Shaping a minibinder against an archaeal DUF3368 protein

The binder covered a mostly helical surface of an archaeal DUF3368 domain-containing protein, where exposed aromatic and aliphatic side chains lay among charged ones and ran on into the neighbouring loops.

Target sequence: MIVISDTSPIIYFAKIGQLQILKDLYSKIYVPDAVWEELVYPLSRHYNKIPKDIKYALRAKEEGWIIIKNPETIKFYELALELSKNLGRGEAHAIALSLEINADLLLINDKMAKNIAELRGINTKWNAAVLLEAYEKNLFKSYQEFKINLDKMIESGLWIEKSLYEELLNKAKTIK

Starting binder, 64 residues in two helices: MTIDEQYELFRRAMDEFEESLVKAIRSAAESGASSDRIDRGFEALRLLRRFRRQAAEFFAELAQ

A model of the two together, with the target as the first chain:
């Protein structure tokens, strides 16, 4: 299973102290250098509410479960440049890499970037779906533990529409 | 100039260098350049990516 991640899925799991969930679910996650640069130096527009502590990212890289990988062909480097005109660089490079290596999953939160990826045949998940998967796979012991982690992530800056939040809670209640 | 402002200037310059190099590789490939010449272009691109990575980590340490 080949899993690629954009920046914000990793940052939000780190902010709630649950980065281990990504390692437990996926074993290894690939990120392009454009994403890695944002992980180690988050610029203010999207991430000014997070600490500039890079130790979690460096540790994940040293442990070998976050792996830096870039597009290696001119076709997909050019695609990343083209997508960067309308998406963030991290998103653009993550989508291009996903297509080049036929990724099984792209972790990505931004709705427009997610839609573009899916139109190109990429399977995507955003953080709320990853939390549901974690609960389905018994990484949370109870519905309440799932809800606490979802609520922490929302408090940390993950935006979710109220009707979708209620839908997620109802789905989680059907798990066990 | 703040560390954030210095890094942003650096990052923008690196984006421009990377874009120029990618376009040069594409142009060489379209002109029928040998695989050895294309490979040298990609090696330069990989070196640029490694340089950017190390610099981003250095700036992050300065900002702490």
């Amino acid at each position: 299973m080949i899993v690629i991640s954009d920046t914000s899925p990793i940052i939000y799991f780190a902010k709630i102290g649950q980065l281990q969930i990504l390692k437990d679910l996926y074993s290894k996650i690939y990120v392009p250098d454009a994403v890695w640069e944002e992980l180690v130096y988050p610029l203010s527009r999207h991430y000014n509410k997070i600490p500039k502590d890079i130790k979690y990212a460096l540790r994940a890289k040293e442990e070998g479960w976050i792996i830096i990988k870039n597009p290696e062909t001119i076709k997909f480097y050019e695609l990343a440049l083209e997508l960067s005109k309308n998406l963030g660089r991290g998103e653009a490079h993550a989508i291009a890499l996903s297509l080049e290596i036929n990724a099984d999953l792209l972790l990505i939160n931004d709705k427009m970037a997610k839609n573009i990826a899916e139109l190109r045949g990429i399977n995507t998940k955003w953080n709320a779906a990853v939390l549901l998967e974690a609960y389905e796979k018994n990484l949370f012991k109870s519905y309440q533990e799932f809800k606490i982690n979802l609520d922490k992530m929302i408090e940390s800056g993950l935006w979710i529409e109220k009707s979708l939040y209620e839908e997620l809670l109802n789905k989680a209640k059907t798990i066990k | 100039m703040t560390i954030d402002e210095q890094y942003e200037l650096f990052r923008r310059a690196m984006d421009e260098f990377e874009e120029s190099l990618v376009k040069a590789i594409r142009s060489a490939a379209e002109s029928g350049a040998s695989s050895d010449r294309i490979d040298r272009g990609f090696e330069a691109l990989r070196l640029l990516r490694r340089f950017r990575r190390q610099a981003a980590e250095f700036f992050a340490e300065l900002a702490q």

Every structure and outcome described here was a computational prediction, and none came from a laboratory measurement.

Both ends of the binder met at target Y41, while its middle lay across target I74, Y77 and L81. Between these patches sat the target's D33, E37 and R89. Each candidate was made from the best design so far, the incumbent, and judged against it.

The first candidate was R11->K + F42->K + R50->A. On the binder's first helix, R11 grazed target L43. On the second, F42 rested on target T73, I74 and Y77, and R50 had no lasting partner. Computed binding went up, and all three replacements were kept. K42 retained only target Y77, while K11 and A50 made no stable contact. The phenylalanine was apparently dispensable, but the contacts did not explain the gain, and no single replacement could be credited.

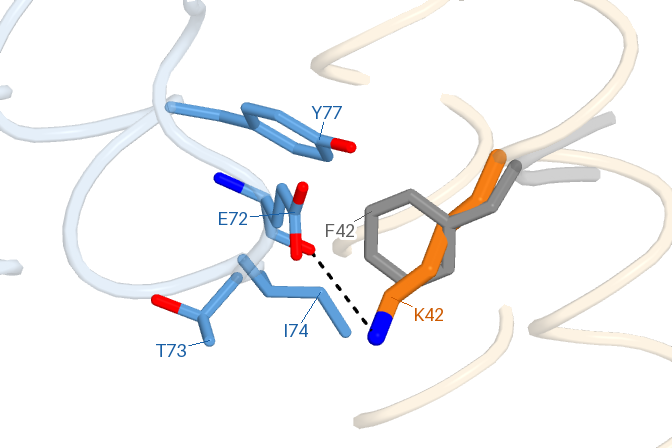
F42->K beside target E72, T73, I74 and Y77, with the old side chain gray, the new one orange and target residues blue. Here and below, any dashes link polar atoms that lie close in one sampled model; the discussion ignores those that don't recur across predictions.

Next came D15->N, at a first-helix aspartate that formed a salt bridge with target R89. The modelled interaction got much weaker. Asparagine, similar in size but neutral, hardly reached the arginine, which suggested that the negative charge mattered here.

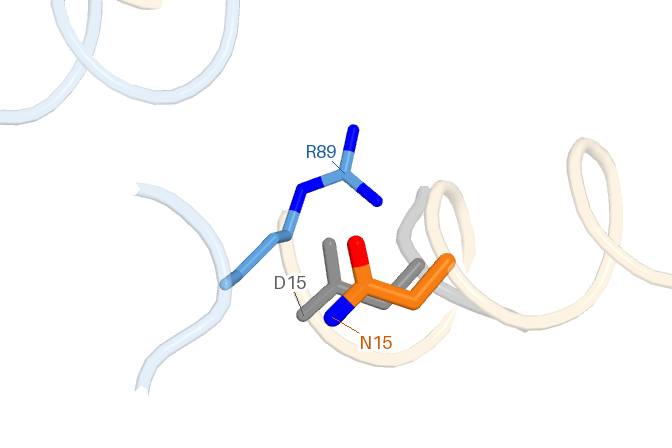
D15->N beside target R89.

In E18->R + R53->P + Q64->W, the first-helix E18 had paired with target R89, the second-helix R53 had bridged to target D33 and lain against W36 and I68, and the terminal Q64 had touched target D53. The combination was predicted to be severely damaging. The binder could no longer be placed reliably on the target. Charge repulsion and a proline disrupting the helix were both plausible causes, which this candidate could not separate.

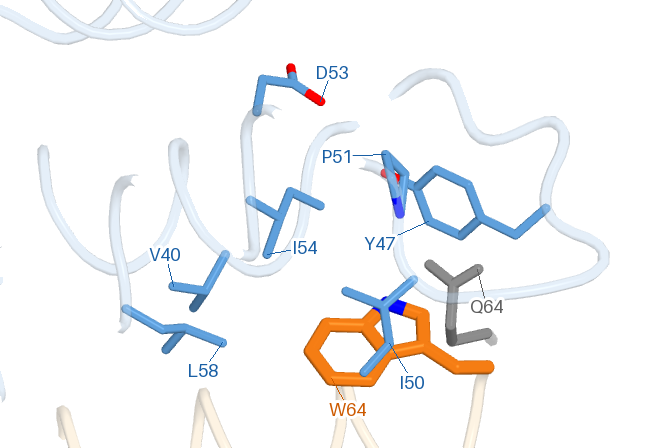
Q64->W among target residues including P51, D53 and I54.

Q54->L changed a second-helix glutamine with no regular target contact. Computed binding went down. The leucine found no partner either, and binder K42 slipped off target Y77, but the contacts offered no clear cause.

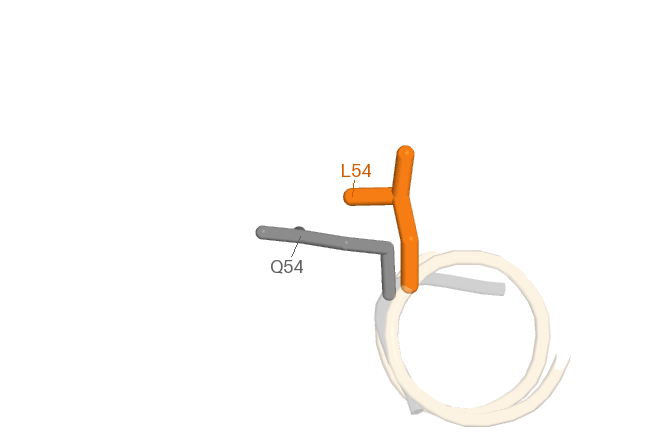
Q54->L, with no target residue near enough to draw.

A56->L replaced a second-helix alanine that sat against target E37. Predicted binding fell sharply. The leucine reached target V40 as well as E37, but binder I3 lost its packing against target Y41, as did binder K42 against Y77 and binder R52 against E37. The larger side chain probably shifted the binder at a spot where alanine allowed a close approach.

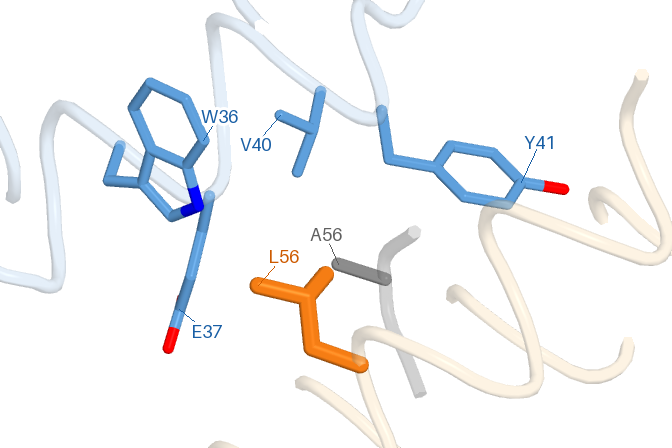
A56->L beside target W36, E37, V40 and Y41.

E18->R was then tried alone, at the glutamate salt-bridged to target R89. The modelled interaction became far weaker, and again no dependable bound arrangement emerged. An arginine facing another arginine likely turned attraction into repulsion. This replacement would have sufficed to spoil the earlier triple, leaving the effects of its two companions unknown.

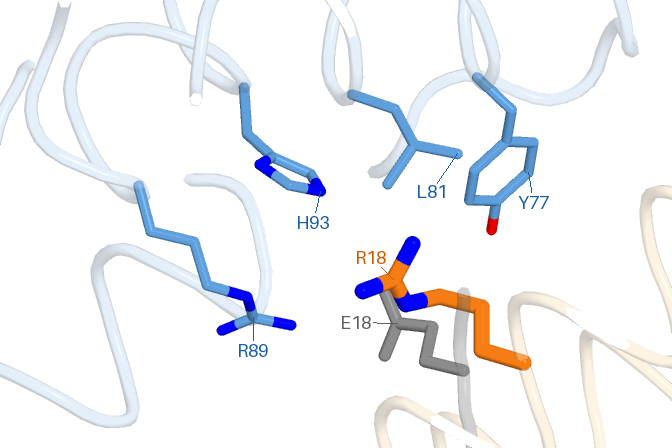
E18->R beside target Y77, L81, R89 and H93.

R49->W replaced a second-helix arginine that leaned on target N70. It was predicted to be advantageous and joined the incumbent. The tryptophan spread over target D33, N70, Y77 and H93, and binder E18 gained a hydrogen bond to target H93. The broad ring seemed to fill this partly polar, partly aromatic site better than a flexible chain, and removing a positive charge near target R89 may also have helped.

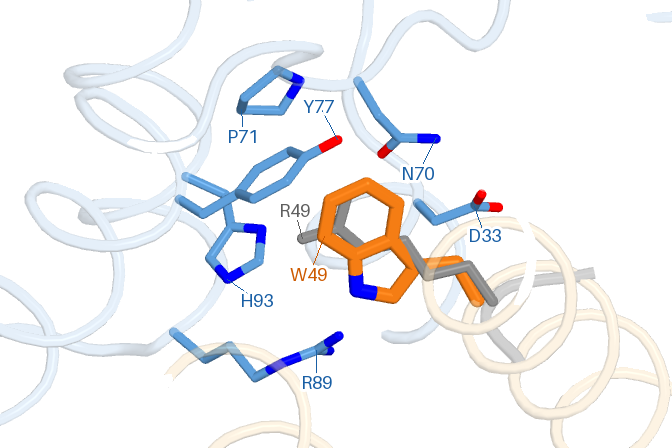
R49->W amid target D33, N70, P71, Y77, R89 and H93.

R53->E reversed the charge of the arginine that paired with target D33 and lay along W36 and I68. The modelled interaction got weaker. The glutamate preserved the packing against target W36 and I68 and formed a salt bridge with target K61, but it also put a negative charge near D33. The new pairing evidently did not repay the loss of the old one.

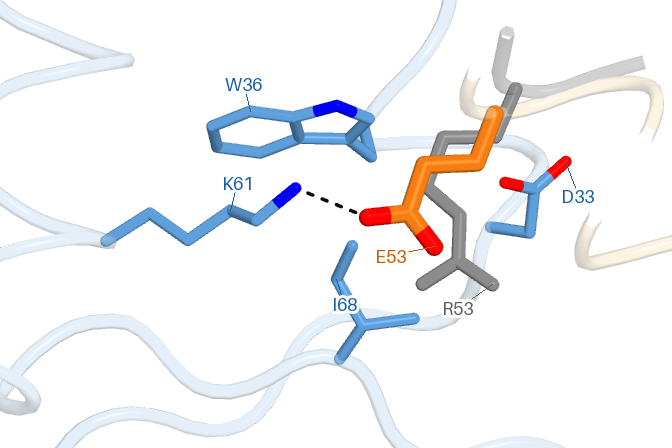
R53->E beside target D33, W36, K61 and I68.

I25->F altered a first-helix isoleucine in contact with target I74. The replacement was predicted to be damaging. The ring touched both I74 and Y77 of the target, and binder I38 also reached I74, so the contacts alone did not account for the decline. A bulky aromatic group may simply have fitted less comfortably.

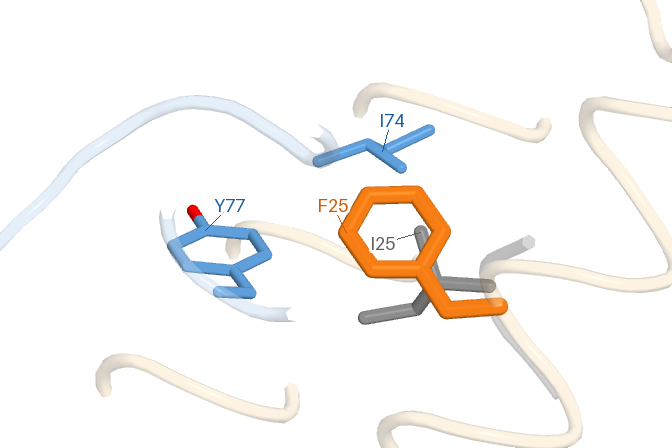
I25->F beside target I74 and Y77.

L45->M exchanged a second-helix leucine lying against target Y77. Computed binding rose, making this the new incumbent. Methionine kept the same partner, while binder I25 now reached target Y77 and binder W49 reached target P71. Its unbranched, flexible chain perhaps let these neighbours settle more closely around the tyrosine.

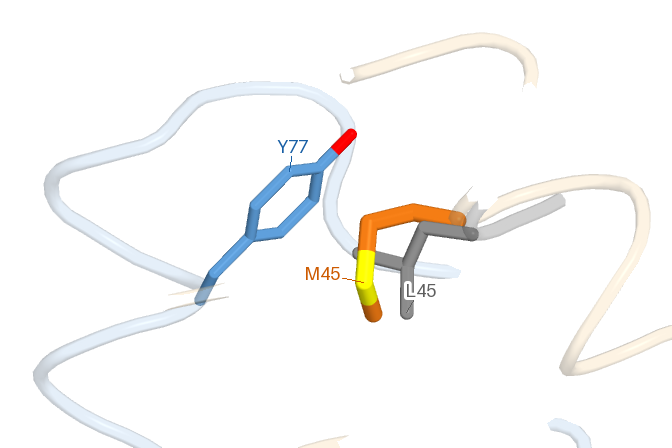
L45->M beside target Y77.

D15->N + I25->R + K42->E involved the aspartate paired with target R89, the isoleucine on target I74 and Y77, and the lysine on Y77. Computed binding dropped steeply. N15 held target R89 by only a hydrogen bond. R25 stayed on target I74 and hydrogen-bonded to the backbone of E72 but left Y77, and E42 merely brushed target E72. Since D15->N had been very costly alone, the share of the other two could not be judged.

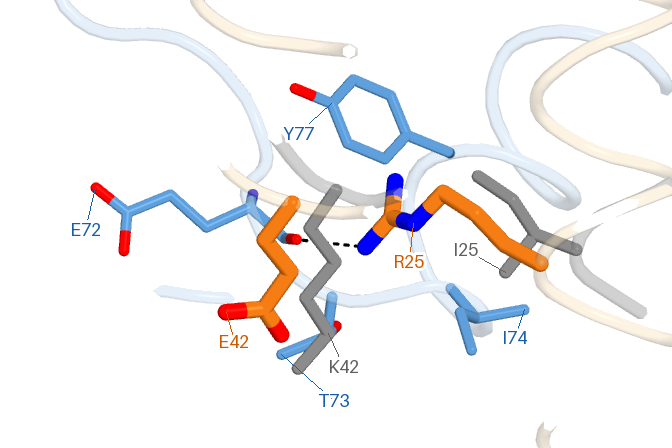
I25->R + K42->E beside target E72, T73, I74 and Y77.

E57->M replaced a second-helix glutamate hydrogen-bonded to target W36. It was predicted to be tolerated, with no clear gain, so the incumbent stood. Methionine lay against target I54 and L58 instead, while binder E8 lost target L43 and binder E18 lost its bond to target H93. The new nonpolar packing may have roughly offset these losses.

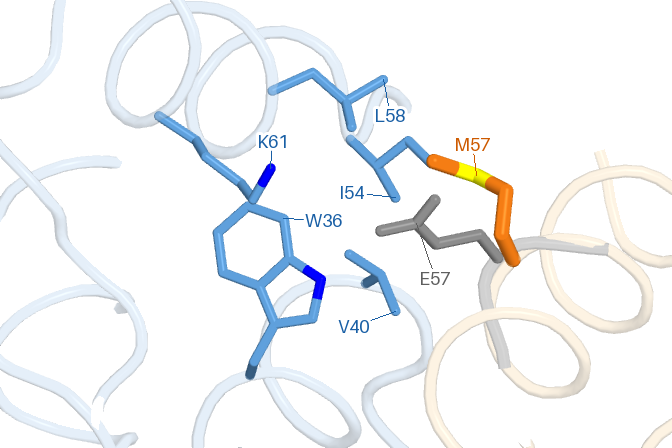
E57->M beside target W36, V40, I54, L58 and K61.

D15->Y returned to the aspartate that bridged to target R89. The modelled interaction weakened. Tyrosine lay against the arginine, but binder E18 also lost its salt bridge to it. Packing by the ring may have offered some compensation, yet neither neutral residue tried here matched aspartate, pointing again to charge.

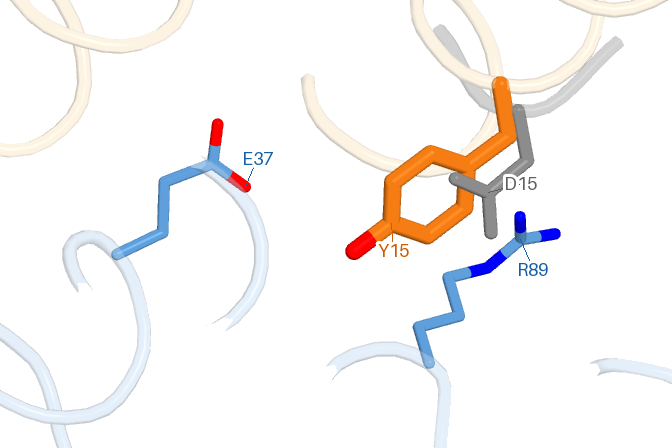
D15->Y beside target E37 and R89.

A50->L changed a second-helix alanine that only skimmed target D33. Computed binding was essentially unchanged, and alanine stayed. The leucine made no persistent contact, as would be expected of a position outside the working interface.

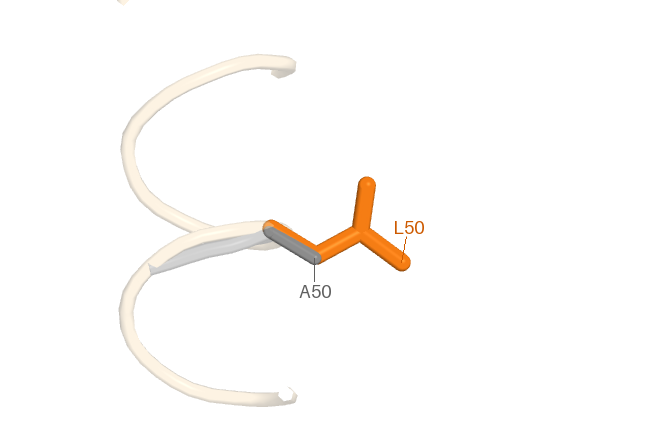
A50->L, with no target residue near enough to draw.

In I3->L + E8->V + R52->P, the first-helix I3 and E8 had rested on target Y41 and L43 respectively, and the second-helix R52 had paired with target E37 while lying near R89. This set was predicted to be highly damaging. L3 and V8 kept only glancing contact with their partners. P52 touched target E37, whose salt bridge passed to binder K11. Proline lacks the backbone hydrogen that a helix needs and was the likeliest culprit, though it was never tested alone.

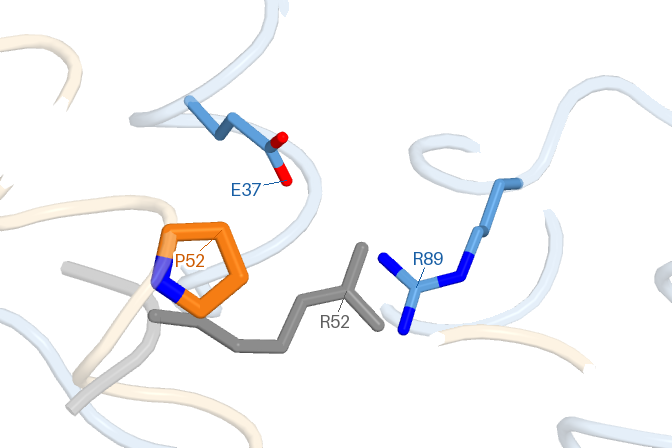
R52->P beside target E37 and R89.

E8->K + R26->K + E57->L changed the glutamate on target L43, a first-helix arginine that touched target I74 and bridged to E78, and the glutamate bonded to target W36. The modelled interaction held about level, and the incumbent remained. K8 still touched target L43, K26 kept the salt bridge but lost I74, and L57 met target V40 and L58. Lysine probably preserved the main roles at the first two positions, although opposing effects could have cancelled.

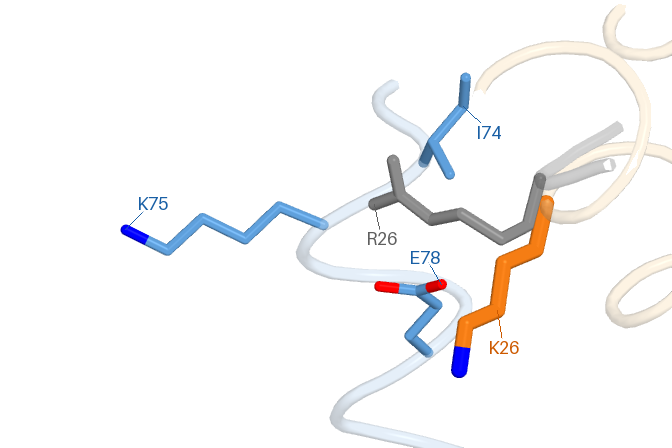
R26->K beside target I74, K75 and E78.

The best design overall therefore carried R11->K + F42->K + L45->M + R49->W + R50->A. Its predicted binding was far stronger than that of the starting binder, and its interface was modelled with confidence.

Final binder: MTIDEQYELFKRAMDEFEESLVKAIRSAAESGASSDRIDRGKEAMRLLWAFRRQAAEFFAELAQ

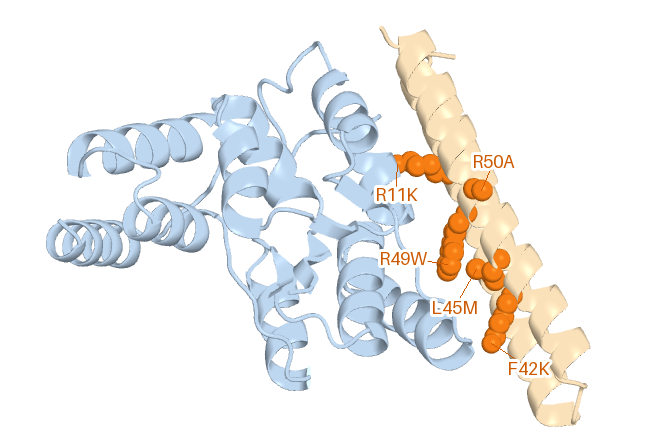
The final complex, with the target pale blue, the binder pale orange and the side chains that differ from the start as orange spheres.

The predictions favored a binder with acidic side chains at positions 15 and 18 facing target R89, and arginine at 53 facing target D33. Around target Y77 they favored tryptophan at 49, methionine at 45 and isoleucine rather than phenylalanine at 25. Position 56 did better small. The best design also retained binder R52 against target E37, binder R26 against target E78, and binder I3, D4, Y7, F59, A60 and A63 around target Y41, although none of these was tested individually. Binder positions 50 and 57 accepted other side chains, as did 8 and 26 in combination.

The changes to avoid, on these predictions, were neutralizing or reversing the charges facing target R89, an acid at binder position 53, added bulk at 25 or 56, leucine at 54 and, more tentatively, proline within the second helix. Extra contacts alone were a poor guide, since some replacements touched more of the target and still lowered computed binding.